Engineer: This site on Wound-induced proteinase inhibitor 1 like, from Actinidia, offers an exposed, largely hydrophobic strand with polar and charged groups around it. A nanobody has to cover the greasy part while finding partners for the polar atoms it buries. Here are the chains, numbered sequentially with no antibody scheme.

Target: MEAVKNFGCLPCDCSGNSCGKDPSFQGIKLEWPELVGAKQSYATAVIEKENPLVTVIPLPEGAVGLTDLCCNRVYLFVTKLGGVVIQVPRVG

Starting nanobody: EVQLVESGGGLVQAGGSLRLSCVASGINIGDDAMAWYRQPPGNERDWVATIAGAQAVYADSVKGRFTVSRDNAKNTLYLQMNSLEPEDTATYYCWDYDNEIWGQGTLVTVSS

The two are predicted to dock like this:
Amino acid sequence: MEAVKNFGCLPCDCSGNSCGKDPSFQGIKLEWPELVGAKQSYATAVIEKENPLVTVIPLPEGAVGLTDLCCNRVYLFVTKLGGVVIQVPRVG
Amino acid sequence: EVQLVESGGGLVQAGGSLRLSCVASGINIGDDAMAWYRQPPGNERDWVATIAGAQAVYADSVKGRFTVSRDNAKNTLYLQMNSLEPEDTATYYCWDYDNEIWGQGTLVTVSS
């Protein structure tokens, strides 16, 4: 139920909608193009509600996330100040 | 009424260790996405690390030396800093992404 946020990375070989071909992701939202420009706190709430399997990890503009792919992770890239989403959030 | 208060800063010799604390009041930090930033003297505030749930991401300059963690029973975020270098000298701030608040900062000075 609420245990998903206590997992470390669950490795996978896909990100965003490229995971849509994997049967385990059928009907699960994997990216949020509509959230570019949104406030990061609102975007986090939407993402976690619409995909309860992920942890949202905000990173500031210019930060580099880990190079692995995780099916339980969404990097949320935001402006340094003000926290506005600057890239399409996607599972990976 | 909501605030974050950092502590644990001080003067330490290069190679030493410090643990910083960020105590929250007025909110329960729980699983909030939180970060550590630092501001070296005369410079901009730089990102150090983010923790969200059980996952953490670090700036390359601190990877392997710094560890972020939290203790929900104490409503506290920690930054364990090992193998400190003079370049780590800065005021360290915690940030709560969910509540969008900064702490007041704690000064770390690393002498050679």

Analyst: Every structure here is modelled, and every verdict on binding is a prediction drawn from the modelled interface. At the start, the binder's A33, W47, T50, A52 and V57 cover the target stretch from I57 to P60. Binder E44 and E100 form salt bridges with target K80 and K39, respectively.

Engineer: The first step is T50W, in the binder's CDR2. The threonine rests on target I57 and P58 and hydrogen-bonds to the P58 backbone.

Analyst: Predicted affinity falls sharply, and the variant has no reliable placement on the target. An indole probably cannot fit where a small hydroxyl-bearing side chain meets the strand. The starting design remains the running best.

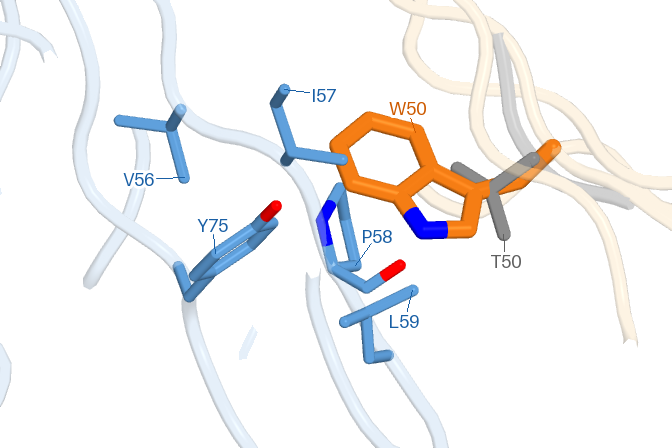
T50W overlaid on the earlier pose near target I57, P58 and L59, with the old side chain gray, the new one orange and target residues blue. Only one of the repeated predictions is pictured each time, with dashes for its possible hydrogen bonds; a bond that most other predictions lack is treated as absent in the text.

Engineer: What about A52L, V57S and Y97R together? Binder A52 touches target I57, and binder V57 touches target I57, L59 and Y75. In CDR3, Y97 lies against target Q40 and P58, with a backbone hydrogen bond to Q40.

Analyst: There is a large fall in predicted affinity, with no dependable pose. Two hydrophobic contacts turn polar while an alanine grows, and any of these could be responsible.

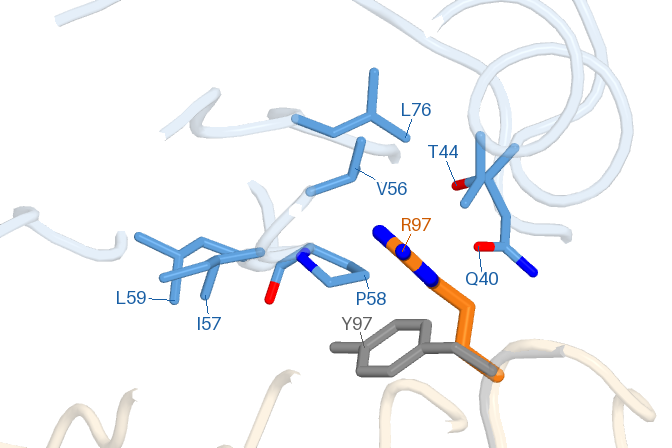
Y97R overlaid on the earlier pose near target Q40, I57 and P58.

Engineer: Next is Y97W alone, replacing that same tyrosine on target Q40 and P58.

Analyst: Predicted affinity rises, and this becomes the running best. W97 keeps the backbone hydrogen bond and both packing partners, and also reaches target V78. The broader ring likely covers more hydrophobic surface without disturbing the main chain.

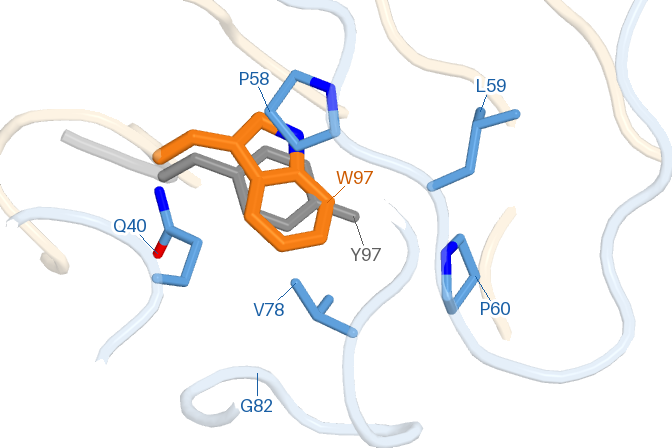
Y97W beside target Q40, P58 and V78.

Engineer: With W97 in place, take G53D, Q55W and E100Q. Binder G53 grazes target K5 and T55, and binder Q55 sits on target G8 and I57. E100 pairs with target K39 and hydrogen-bonds to S41.

Analyst: Predicted affinity falls steeply, and the docking is uncertain. Glutamine cannot keep the salt bridge, which is one plausible cost, but the two CDR2 substitutions cannot be judged separately.

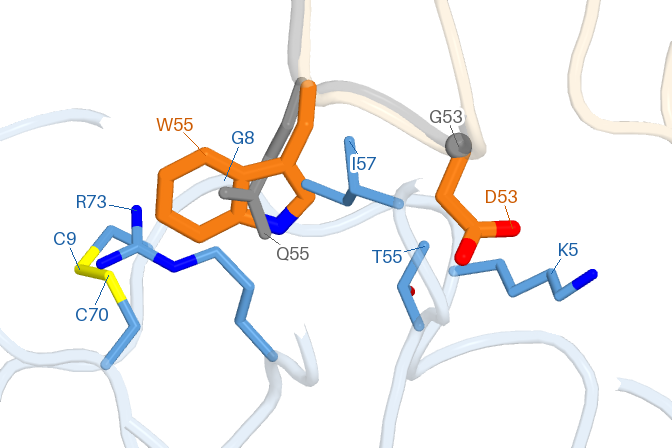
Q55W and G53D overlaid on the earlier pose near target K5, G8, T55 and I57.

Engineer: How does T50P fare? The threonine still packs against target P58 and bonds to its backbone.

Analyst: Predicted affinity decreases greatly, leaving no trustworthy pose. Proline is compact but has no hydroxyl and may distort the binder's strand. Taken with T50W, this suggests that the hydrogen bond matters as well as size.

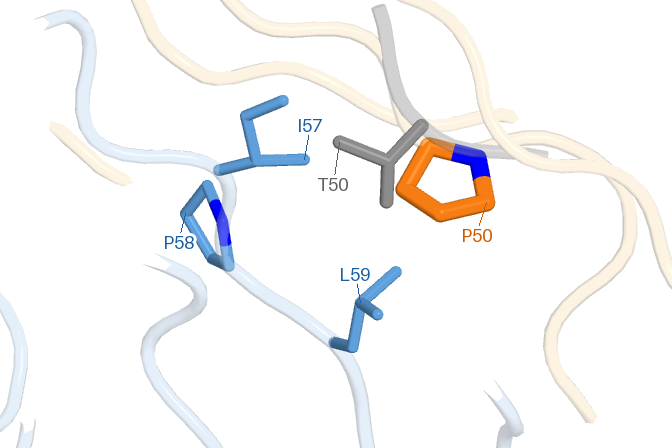
T50P overlaid on the earlier pose near target I57, P58 and L59.

Engineer: Then Q55V, where the binder's glutamine contacts target G8 and I57?

Analyst: A large decrease in predicted affinity follows, and the complex is poorly defined. Valine is shorter and branches near the backbone, so it may not reach the surface that glutamine covers.

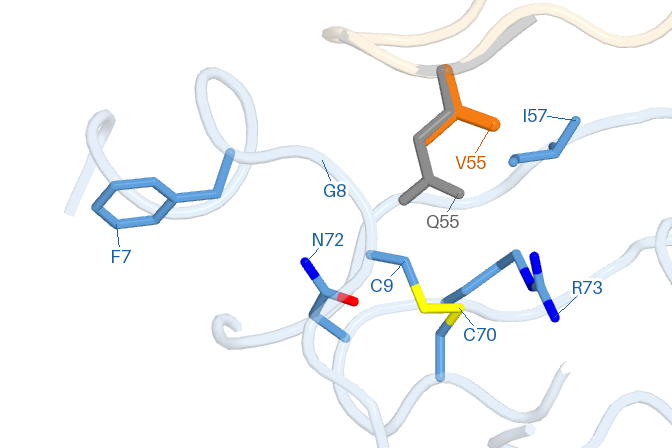
Q55V overlaid on the earlier pose near target G8, C9 and I57.

Engineer: Now T50L, V57I and W97I. Binder T50 holds target P58, binder V57 now rests only on target L59, and W97 spans target Q40, P58 and V78.

Analyst: Predicted affinity falls a long way, with no convincing arrangement of the chains. All the replacements are hydrophobic, but the hydroxyl at 50 and the flat ring at 97 are gone. Greasiness alone seems insufficient.

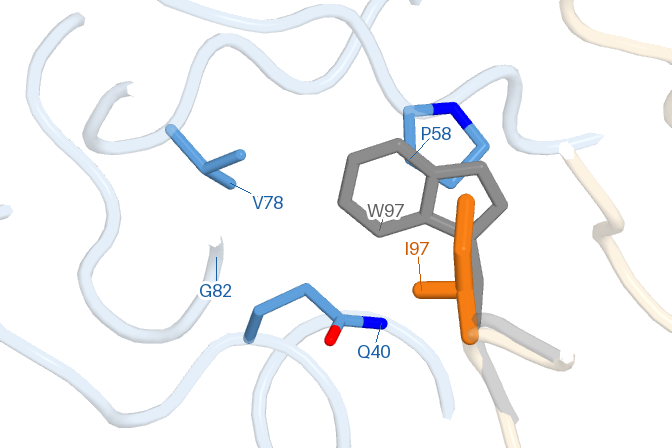
W97I overlaid on the earlier pose near target Q40, P58 and V78.

Engineer: And Q55S, putting a small polar residue in place of the glutamine on target G8 and I57?

Analyst: Here predicted affinity decreases sharply, and the pose is unreliable. Polar serine and nonpolar valine fare alike, which points to lost reach as the likely problem.

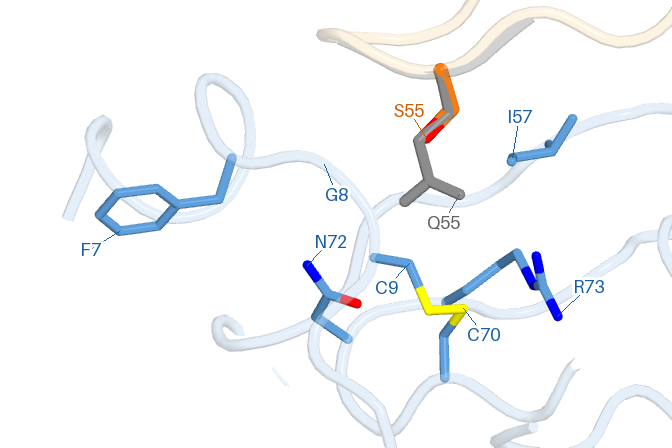
Q55S overlaid on the earlier pose near target G8, I57 and R73.

Engineer: Consider D31T, A33P and V57L. In CDR1, D31 lies near the like-charged target E2, and A33 touches target P58. Binder V57 touches target L59.

Analyst: The fall in predicted affinity is large, and no clear pose emerges. Any relief of charge repulsion may be outweighed by proline constraining CDR1 or leucine fitting poorly.

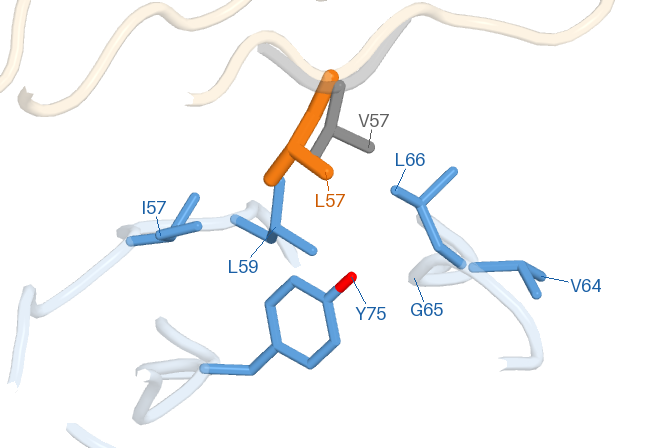
V57L overlaid on the earlier pose near target I57, L59 and Y75.

Engineer: What happens with G53F, W97F and D98T? Binder G53 brushes target K5 and T55, W97 covers target Q40, P58 and V78, and D98 only skims target Q40 and S41.

Analyst: Predicted affinity falls heavily, without a credible binding mode. The smaller ring at 97 may give up the reach to target V78, though the other substitutions could contribute.

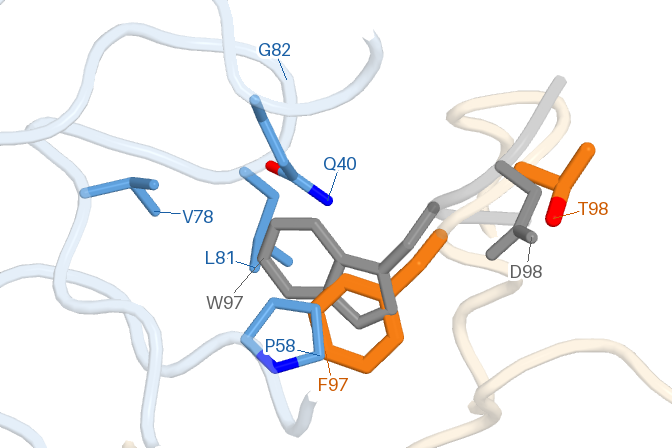
W97F and D98T near target Q40, P58 and V78.

Engineer: Another step combines A52T, G53Y and Q55W, all in CDR2. The alanine sits on target I57, the glycine just reaches target K5 and T55, and the glutamine meets target G8 and I57.

Analyst: Predicted affinity decreases by a wide margin, and the placement is doubtful. So much added bulk in one short loop could crowd the strand or reshape the loop, but no single cause stands out.

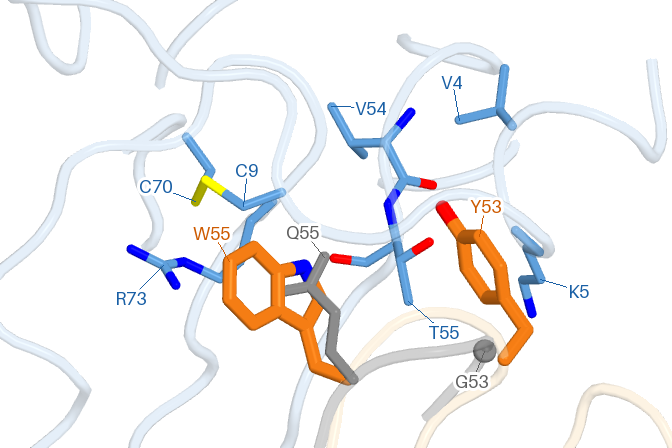
Q55W and G53Y overlaid on the earlier pose near target K5, C9, T55 and R73.

Engineer: What of V57M alone, replacing the binder valine that leans on target L59?

Analyst: Predicted affinity falls far, and the pose cannot be trusted. Methionine is hydrophobic too, but longer and more flexible. The position seems to suit valine's compact shape, consistent with the combinations carrying serine, isoleucine or leucine there.

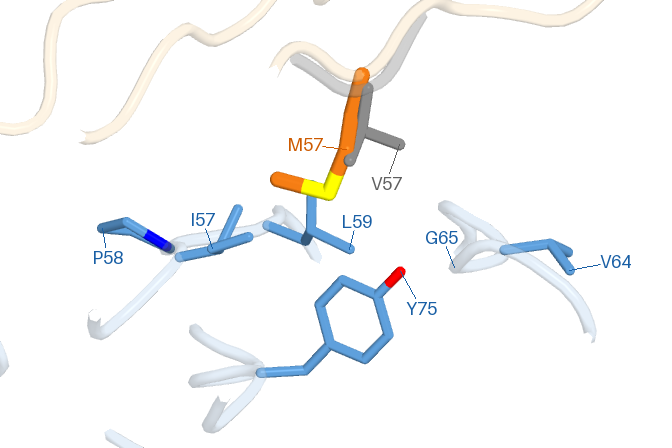
V57M overlaid on the earlier pose near target I57, L59 and Y75.

Engineer: And A33V, at the binder alanine against target P58?

Analyst: That brings a steep decrease in predicted affinity, with the docking unresolved. Valine adds only two carbons, so the fit against the proline ring is probably already tight.

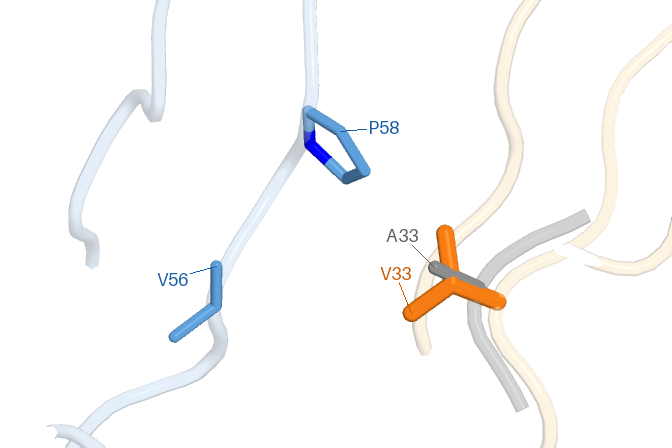
A33V beside target V56 and P58.

Engineer: Now D31E, G53K and D98Q. Binder D31 is close to target E2, G53 grazes target K5 and T55, and D98 grazes target Q40 and S41.

Analyst: Predicted affinity is essentially unchanged, so the Y97W design stays the running best. Binder E31 has no lasting contact, K53 settles on target T55, and Q98 brushes target S41. These positions seem peripheral, and 53 can evidently take a long, flexible side chain in this combination.

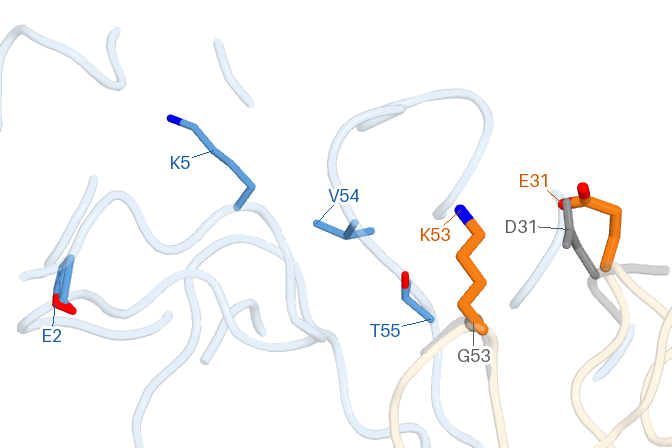
G53K and D31E near target E2, K5 and T55.

Engineer: Take D31N by itself, removing the binder's negative charge beside target E2.

Analyst: Predicted affinity holds about level, and the substitution is not kept. N31 makes only glancing contact with target K5. The repulsion probably costs little, as is common where water screens exposed charges.

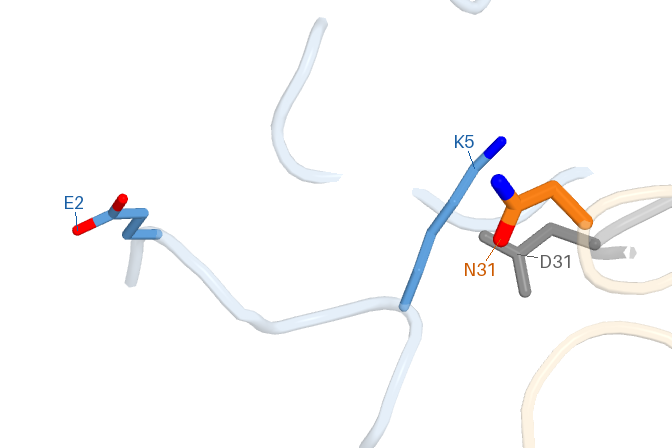
D31N near target E2 and K5.

Engineer: How about D31L, Q55S and W97V? The aspartate neighbours target E2, the glutamine lies on target G8 and I57, and the tryptophan on target Q40, P58 and V78.

Analyst: Predicted affinity falls markedly, with no secure pose. Q55S causes a large loss even alone, so this says little about the other two, although valine would likely cover less than tryptophan.

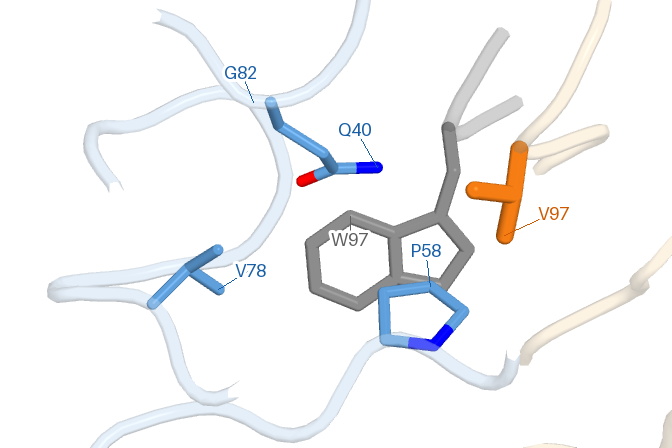
W97V near target Q40, P58 and V78.

Engineer: Next come A54D, Q55W and D98Q. Binder A54 has a backbone-to-backbone hydrogen bond with target K5 and touches target N6. Q55 rests on target G8 and I57, and D98 skims target Q40 and S41.

Analyst: Predicted affinity increases, and all three substitutions enter the running best. Binder W55 spreads across target G8, C9, T55, I57, C70, N72 and R73. D54 loses the hydrogen bond and only brushes target G8, while Q98 grazes target S41 and T44. Framework Y37 also gains contact with target L81.

The indole's broad packing is the likeliest source of the gain, but no variant isolates it. Q55W also appears in two steps with large predicted losses, so its companions seem to matter.

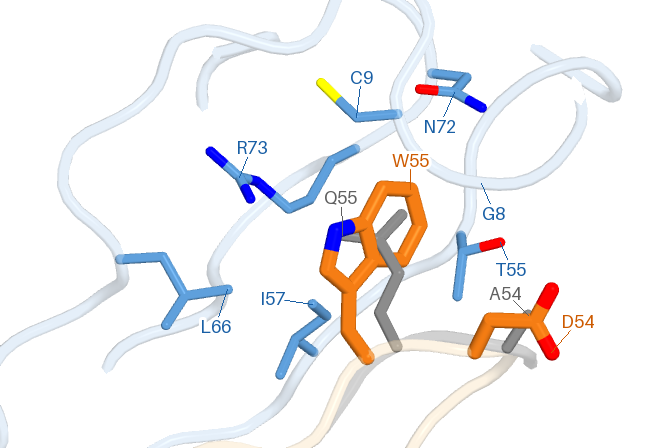
Q55W and A54D near target G8, C9, T55, I57, N72 and R73.

Engineer: On that design, take A52P, G53S and W97F. Binder A52 touches target I57, and G53 brushes target T55. W97 packs against target P58 and V78, its backbone bonded to Q40.

Analyst: Predicted affinity decreases sharply, and no firm pose remains. Proline may bend CDR2 out of position and phenylalanine may cover too little, but their effects are entangled.

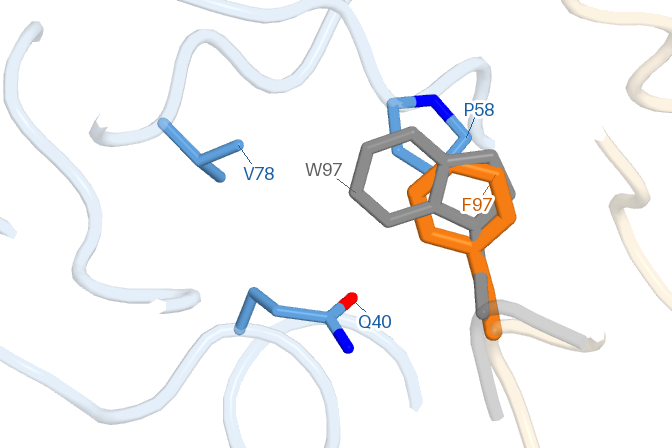
W97F overlaid on the earlier pose near target Q40, P58 and V78.

Engineer: Which design is best overall?

Analyst: The one carrying Y97W, A54D, Q55W and D98Q. Its predicted affinity is far above that of the start, though confidence in its modelled interface is only moderate.

Final nanobody: EVQLVESGGGLVQAGGSLRLSCVASGINIGDDAMAWYRQPPGNERDWVATIAGDWAVYADSVKGRFTVSRDNAKNTLYLQMNSLEPEDTATYYCWDWQNEIWGQGTLVTVSS

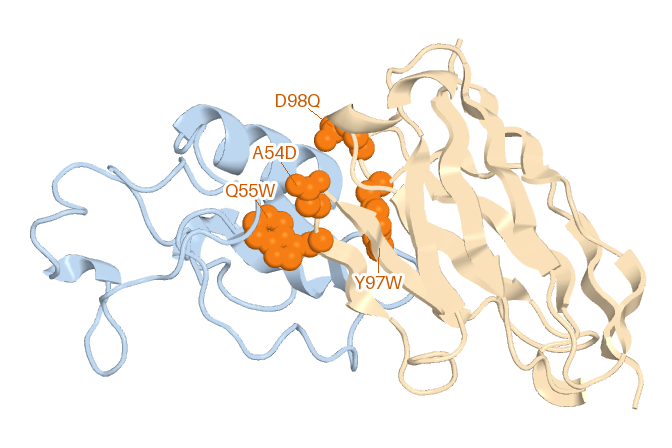
The whole final complex, with the target pale blue, the binder pale orange and side chains that differ from the start as orange spheres.

Engineer: So what does this target want from a binder?

Analyst: The predictions favor small, closely fitting residues along the target's I57 to L59 strand. That means binder A33 against P58, T50 bonding to the P58 backbone, and V57 against L59. Binder A52 on target I57 fits the pattern, though it changes only in combinations.

On either side, they favor large aromatics: binder W97 across target P58 and V78, and W55, accompanied by D54 and Q98, over the patch around target C9, I57 and R73. The binder's framework adds W47 on target L59, P60 and A63, plus Y37 and W102 on target L81. Acidic E44 and E100 pair with target K80 and K39, although neither is tested alone.

Binder positions 31 and 98 appear to contribute little directly. The predictions argue against enlarging 33 or 57, replacing the threonine at 50, shortening the side chain at 55 and, less certainly, giving up the large ring at 97.